Interviewer: The target is a Streptomyces acyl carrier protein: MASDREELLTQLTEFVQERLLSEPDPQGLAPDTPLLEWGILTSMNTAQLLTYIRDELGTNIPPTELTGTNFQNLDSITDLVLTLR

The starting nanobody, numbered sequentially, is: QVQLQESGGGLVQSGGSLRLSCAASRNILSFNAMGWYRQAPGNQRELVASISRGGSTYYVDSVKGRFTISRDIAENTVYLQMNSLNPEDTAVYYCKGIEQRGDKAVSYWGKGTQVTVSS

Here is the predicted structure of the unmutated complex.
């Protein structure tokens, strides 16, 4: 049975694959892929991710948590959302 | 059309070195980042090293200190210098580039070059 963290990581990974990439890239996206340095996350599309997290995952991320460290990769985003639940 | 062409793979003895090249069909600074992945038979493809447009580098722990990613912007080429090779480095190595188009990222992959490290 998948843990809550594993389920959340899967949901966030699927969001990135389906909404932030023009085509799914399953071989190119891992939990530690540097999303900010690779430009997968930008200021423009971070808002889409925050809306998804609020509306579909039920978590509001306060502006003070919108940092490069927290949004570096899927692992860090997953840990942030778990912390804020 | 964007094309990435890897070269420099081959057979080398354990402890040896190889230098991989990835020639791009356009200015490599048009990509947000470029990098190298590898895939051994039966395994998932894994990120090995990357270099961002600004020159920041990333390495997976298993290659730190042995591999160096670099680039020649004038030649539109990214390199992976691989030193102190061991049999666990045996894999097909793929070049990848990623660019931002609007609010989405677009990935481009090379066809791969085989690296075989004999004991």
């Amino acid at each position: 049975m998948a843990s809550d963290r594993e389920e959340l990581l899967t949901q966030l990974t699927e969001f990135v694959q389906e909404r932030l990439l023009s085509e799914p890239d399953p071989q190119g996206l891992a939990p530690d892929t540097p999303l900010l340095e690779w430009g997968i996350l930008t200021s423009m599309n971070t808002a889409q991710l925050l809306t998804y997290i609020r509306d579909e995952l039920g978590t509001n991320i306060p502006p003070t948590e919108l940092t490069g460290t927290n949004f570096q990769n899927l692992d860090s985003i997953t840990d942030l959302v778990l912390t804020l639940r | 059309q964007v094309q990435l062409q890897e070269s420099g793979g081959g057979l080398v003895q354990s402890g040896g070195s190889l230098r991989l090249s990835c020639a791009a069909s356009r200015n490599i600074l048009s990509f947000n980042a470029m990098g190298w992945y590898r895939q051994a038979p039966g395994n998932q493809r894994e990120l090995v090293a990357s270099i961002s447009r600004g020159g920041s580098t990333y390495y997976v722990d298993s290659v730190k200190g042995r591999f160096t990613i670099s680039r020649d912007i004038a030649e539109n080429t990214v390199y992976l210098q691989m030193n102190s090779l061991n049999p666990e480095d045996t894999a097909v190595y793929y070049c990848k580039g990623i660019e931002q188009r609007g609010d989405k990222a677009v990935s481009y992959w090379g066809k791969g070059t085989q690296v075989t490290v004999s004991s």

Designer: All structures and binding outcomes here are predictions, with no experimental measurements behind them.

Interviewer: In the nanobody, CDR2's Tyr58 grazes target Asp32, while CDR3's Lys96 forms a salt bridge with target Asp25, hydrogen-bonds to Gly28's backbone and rests against Trp38. Does Y58V+K96S make it stickier?

Designer: No, far less sticky in the prediction, with no reliable placement on the target. Losing lysine's charge and reach is a plausible cause, but the mutations come together. The starting design remains the incumbent, our best so far.

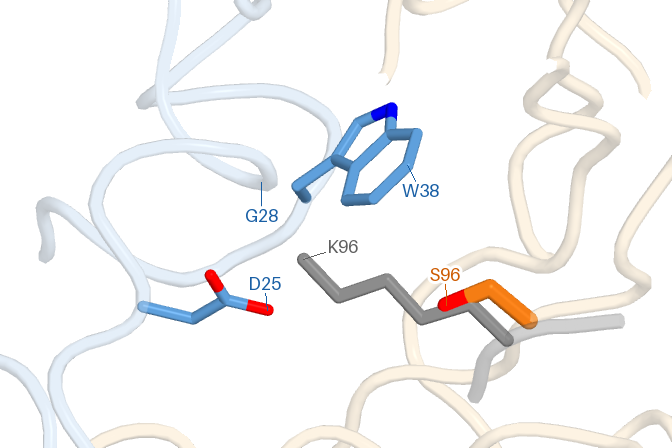
K96S near target Asp25, Gly28 and Trp38, with the old side chain gray, the new orange and target residues blue. Only one of the repeated predictions is pictured each time, with dashes for its possible hydrogen bonds; some don't hold up in repeat predictions, and the text doesn't count them.

Interviewer: CDR1's Ala33 lies against target Trp38, and CDR3's Ile98 against target Trp38 and Ile40. Does A33L+I98D make a better binder?

Designer: No, a much worse predicted one, lacking a dependable pose. Leucine may crowd the tryptophan, or aspartate's charge may suit these greasy neighbors poorly.

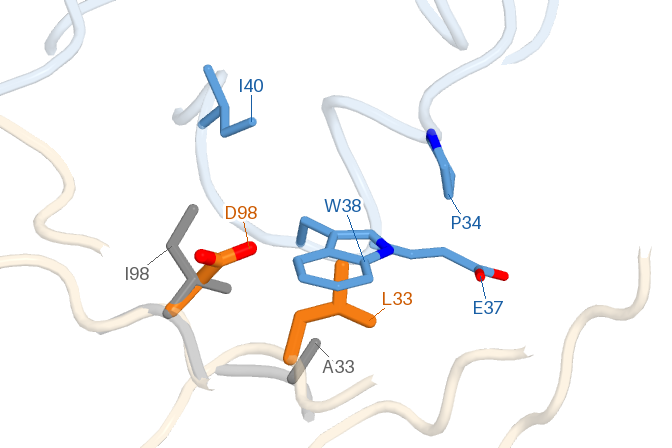
A33L+I98D overlaid on the incumbent's pose, near target Trp38 and Ile40.

Interviewer: CDR3's Ala105 makes backbone-to-backbone hydrogen bonds with target Leu20 and Ser22 and touches Ile40. Would A105I help or hurt?

Designer: Hurt, badly: no convincing complex is predicted. The contacts don't explain why, since isoleucine seems chemically suited to this hydrophobic patch.

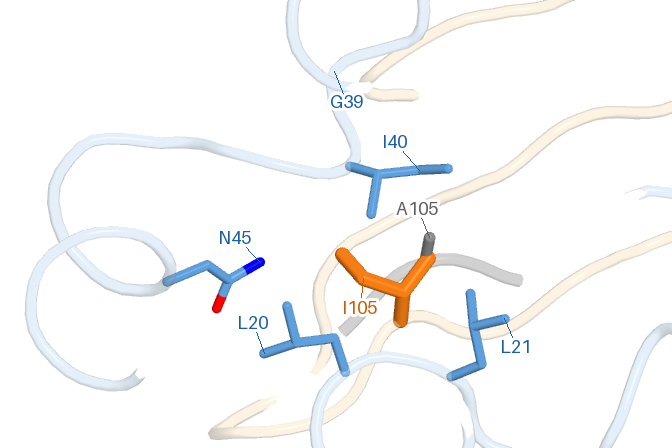
A105I near target Leu20, Leu21 and Ile40.

Interviewer: Does Y58H, replacing the tyrosine that grazes target Asp32, make the binder stickier?

Designer: No, about equally sticky as modelled. Histidine brushes target Glu37 instead, apparently trading one marginal contact for another. The incumbent stays.

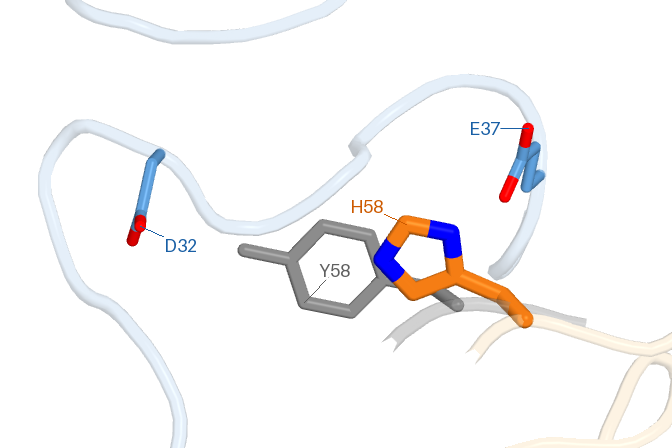
Y58H near target Asp32 and Glu37.

Interviewer: CDR3's Gln100 lightly touches target Gly39, Thr42 and Asn45. Does Q100F make a better binder?

Designer: No, it is predicted to be far worse, with no settled pose. A rigid, nonpolar ring may fit this fairly polar spot less well than flexible glutamine.

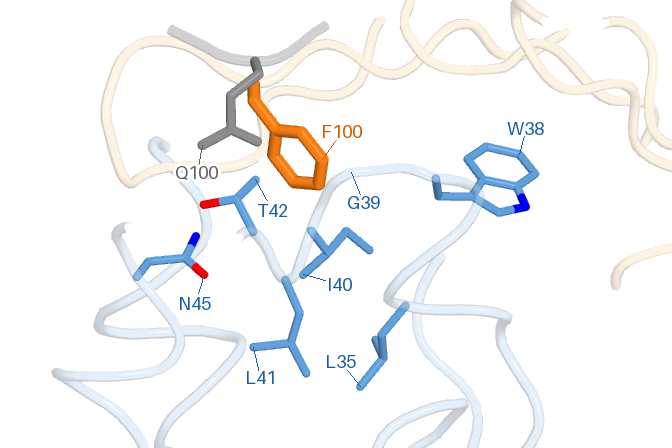
Q100F overlaid on the incumbent's pose, near target Gly39, Thr42 and Asn45.

Interviewer: CDR2's Ser56 just reaches target Glu37. Would S56N help or hurt?

Designer: Neither, really, by the prediction. Asparagine makes no lasting contact, so serine's touch probably matters little. We keep the incumbent.

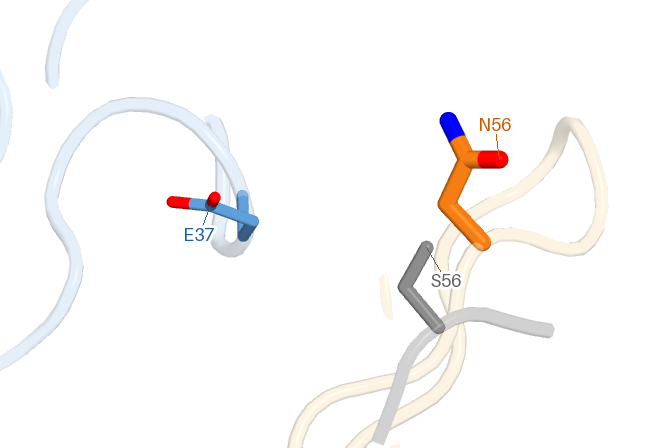
S56N near target Glu37.

Interviewer: CDR1's Gly35 skims target Trp38. Does G35Y make the binder stickier?

Designer: No, it is expected to be far less sticky, and its placement is uncertain. Having no side chain, glycine may leave room the tryptophan needs.

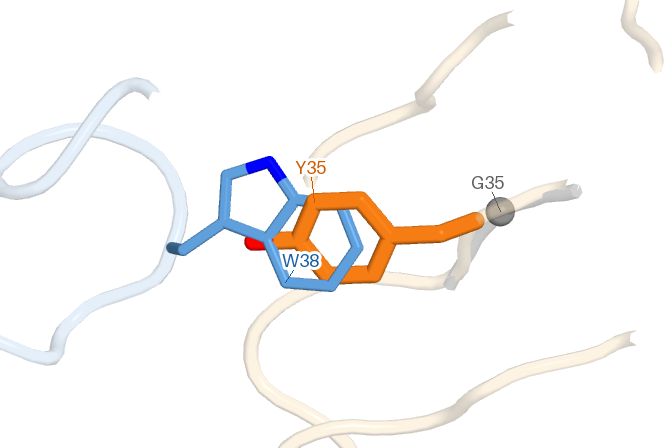
G35Y overlaid on the incumbent's pose, near target Trp38.

Interviewer: CDR3's Asp103 leans on target Met44 and hydrogen-bonds to Gln48 and, through backbone, Asn45. Does G35E+D103F, which also replaces the glycine beside target Trp38, make a better binder?

Designer: No, a far worse one, computed without a trustworthy pose. Glutamate could crowd Trp38, and phenylalanine's side chain cannot match aspartate's hydrogen bonding. Either might be responsible.

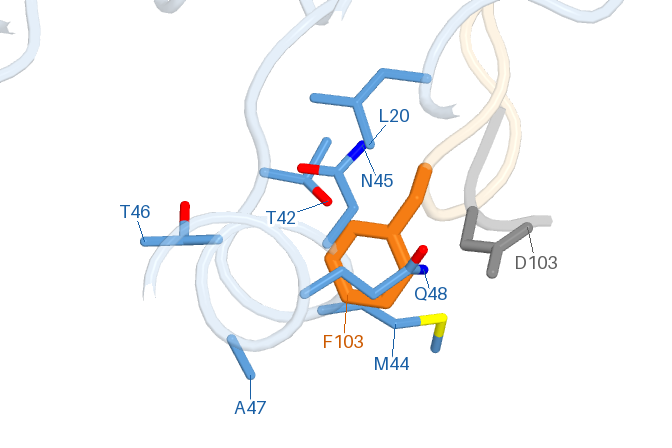
D103F overlaid on the incumbent's pose, near target Met44, Asn45 and Gln48.

Interviewer: CDR3's Gly102 has no consistent target contact. Would G102S help or hurt?

Designer: Neither, as predicted binding hardly changes. Serine grazes target Met44, presumably too lightly to matter, and the incumbent stands.

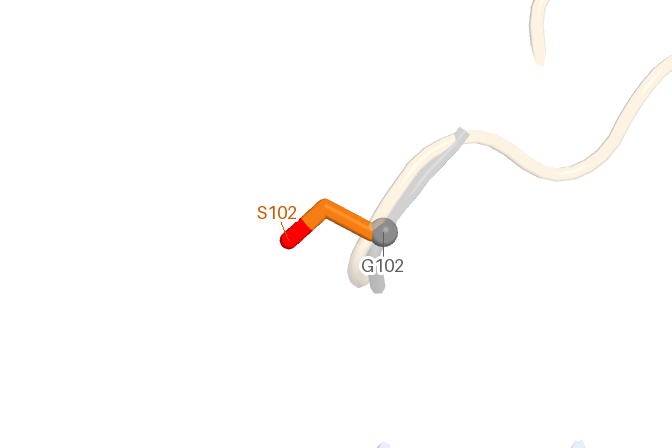
G102S, with no target residue close enough to draw.

Interviewer: Back to Ala105, bonded to the backbone of target Leu20 and Ser22 and touching Ile40. Does A105E make the binder stickier?

Designer: No, predicted stickiness drops sharply, and no clear pose emerges. Placing a charge among hydrophobic target side chains is probably costly.

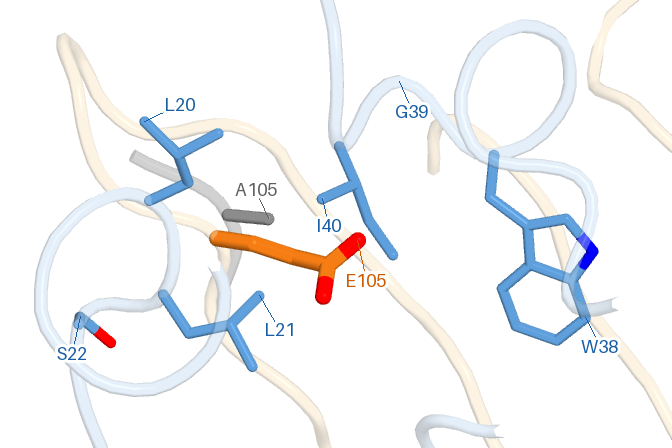
A105E overlaid on the incumbent's pose, near target Leu20, Leu21, Ser22 and Ile40.

Interviewer: CDR3's Ser107 hydrogen-bonds to target Asp25, and the binder's Gly35 skims target Trp38. Does G35N+S107E make a better binder?

Designer: No, a much worse one in the model, with no reliable placement. Glutamate could repel Asp25, and asparagine could crowd Trp38; the effects aren't separated.

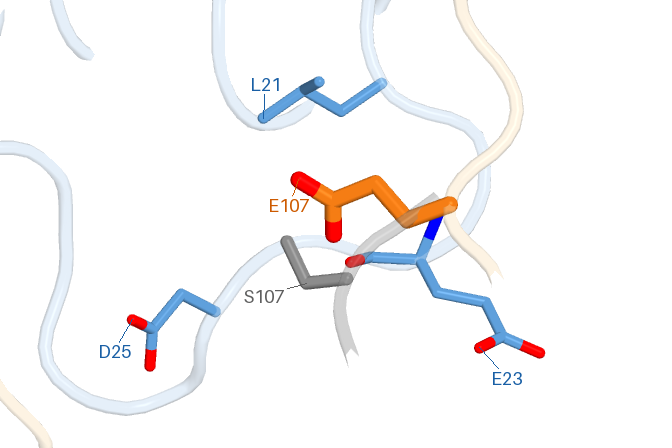
S107E near target Leu21, Glu23 and Asp25.

Interviewer: Would G35F alone, at that glycine beside target Trp38, help or hurt?

Designer: Hurt, heavily, with no firm pose predicted. Every variant replacing Gly35 has fared this way, including two single mutations, which suggests space is tight.

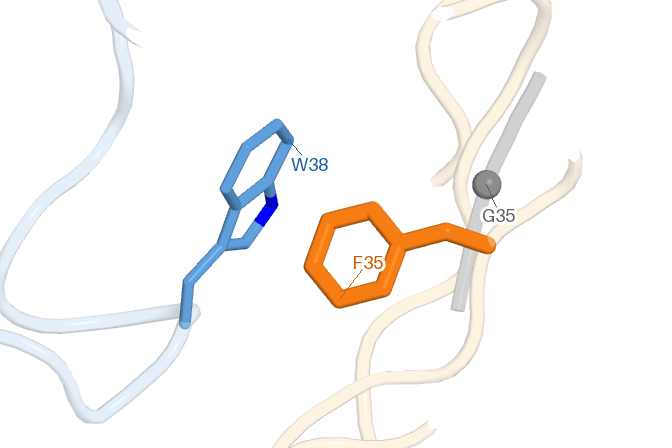
G35F near target Trp38.

Interviewer: Does K96N, replacing the lysine that engages target Asp25, Gly28 and Trp38, make the binder stickier?

Designer: No, far less sticky by prediction, without a credible pose. Short, neutral asparagine cannot form the salt bridge. This isolates position 96 and suggests lysine's charge, length or both matter.

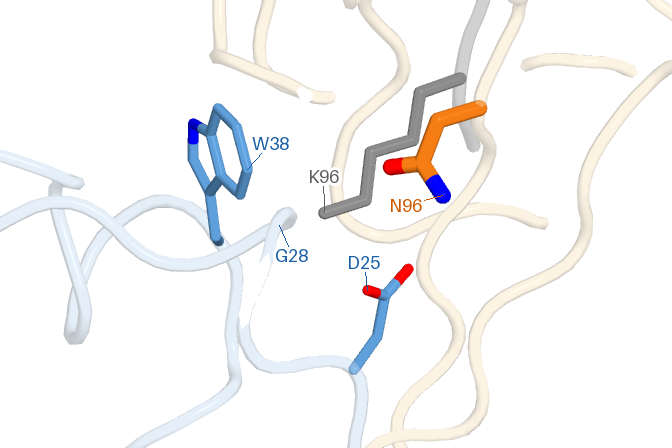
K96N near target Asp25, Gly28 and Trp38.

Interviewer: The binder's Ser56 brushes target Glu37, and its Ile98 contacts target Trp38 and Ile40. Does S56T+I98K make a better binder?

Designer: No, predicted binding is far worse and the pose unresolved. Since position 56 tolerated asparagine, I suspect the charge at 98, though neither mutation is isolated.

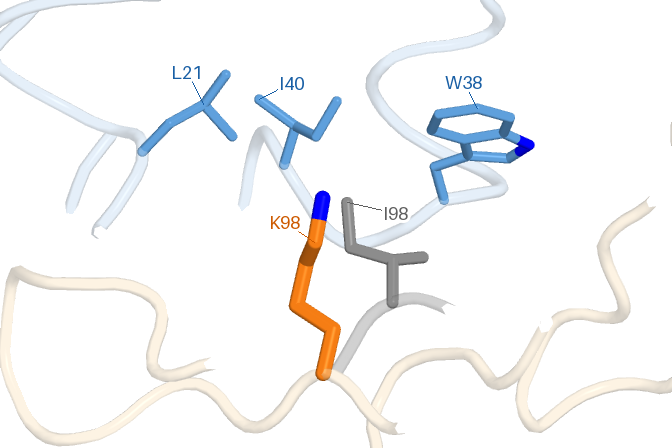
I98K near target Leu21, Trp38 and Ile40.

Interviewer: Would I98T, at the same isoleucine against target Trp38 and Ile40, help or hurt?

Designer: Help, according to the prediction, making this variant the incumbent. Threonine keeps the Trp38 contact but loses Ile40, and the binder's Ser50 loses its hydrogen bond to Trp38. Those losses don't explain the gain; perhaps a smaller, uncharged side chain fits more comfortably.

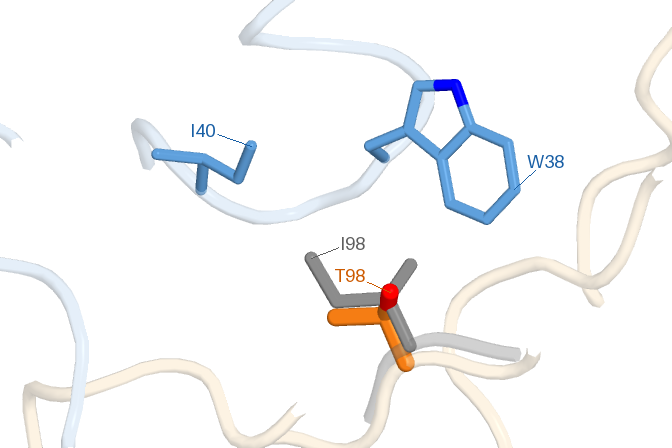
I98T near target Trp38 and Ile40.

Interviewer: CDR1's Leu29 has no stable target contact, and CDR2's Ser52 grazes target Glu37. Does adding L29S+S52N make the binder stickier?

Designer: Yes, stickier as computed, so both join I98T in the incumbent. Ser29 still makes no stable contact, and Asn52 only grazes Glu37. Elsewhere, the binder's Asn32 and Thr98 gain hydrogen bonds to the backbone of target Gly39 and Trp38, respectively. The loops may settle differently, but neither mutation can be credited alone.

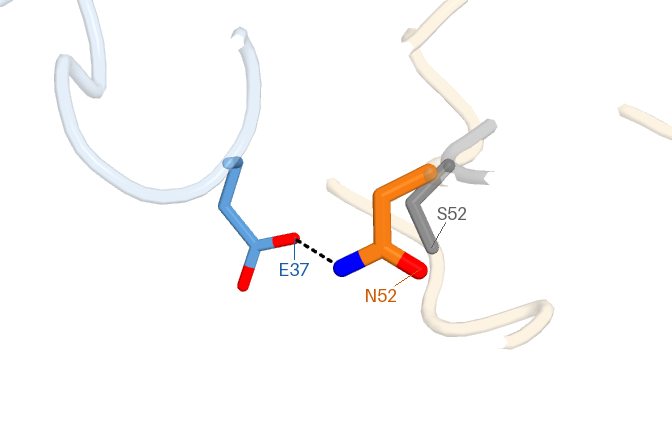
S52N near target Glu37.

Interviewer: The binder's Ala105 still pairs with the backbone of target Leu20 and Ser22 and touches Ile40. Does A105I make this incumbent a better binder?

Designer: Yes, a far better predicted one, and it is kept. Isoleucine preserves those contacts and adds target Leu21, probably filling the hydrophobic patch more fully. The binder's Lys96 regains its hydrogen bond to target Gly28's backbone, and Lys104 gains one to target Arg19's backbone while leaving Leu20. The binder's Asp103 loses its bonds to target Asn45 and Gln48.

The same mutation was strongly unfavorable in the starting design, so its effect depends on the other changes. Perhaps shrinking residue 98, which also touched target Ile40, makes room, but no variant separates that from L29S+S52N.

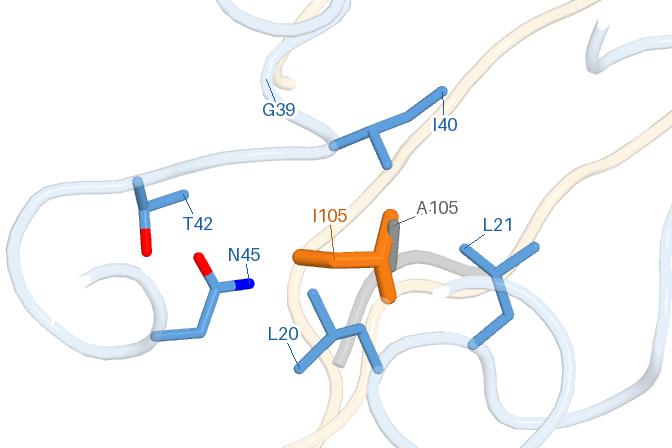
A105I near target Leu20, Leu21 and Ile40.

Interviewer: Which design is best overall?

Designer: The one carrying L29S+S52N+I98T+A105I, predicted to bind far better than the start, with a confidently modelled interface: QVQLQESGGGLVQSGGSLRLSCAASRNISSFNAMGWYRQAPGNQRELVASINRGGSTYYVDSVKGRFTISRDIAENTVYLQMNSLNPEDTAVYYCKGTEQRGDKIVSYWGKGTQVTVSS

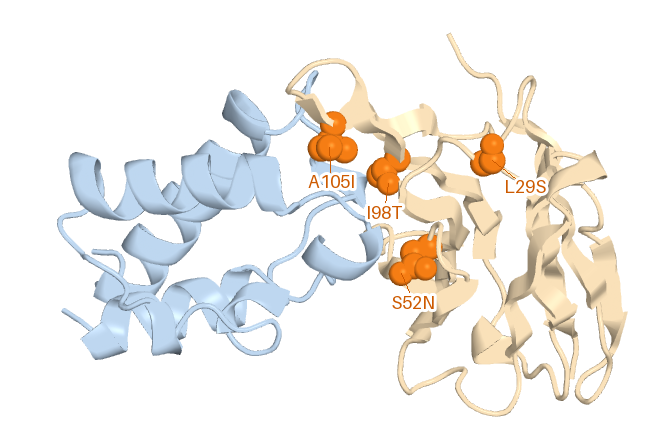
The final complex, with the target pale blue, the binder pale orange and changed side chains as orange spheres.

Interviewer: What does this target want from a binder?

Designer: The predictions favor surrounding target Trp38 with the binder's Ala33, Tyr37, Leu47, Ser50, Lys96 and Thr98, leaving glycine at 35. Target Asp25 suits a long, positive lysine at 96, plus hydrogen bonds from Ser107 and framework Trp109. The binder's Asn32, Tyr37, Thr98 and Lys104 add hydrogen bonds to target backbone.

Position 105 pairs with the backbone of target Leu20 and Ser22. Isoleucine is favored there, against Leu21 and Ile40, but only as seen alongside the binder's Thr98, Ser29 and Asn52. Positions 56, 58 and 102 tolerate the modest single changes tried, without gain.

The predictions argue against bulk at 35, shortening Lys96, phenylalanine at 100 and glutamate at 105. Less certainly, because these came in paired mutations, they discourage charge at 98 and an acid at 107, facing target Asp25.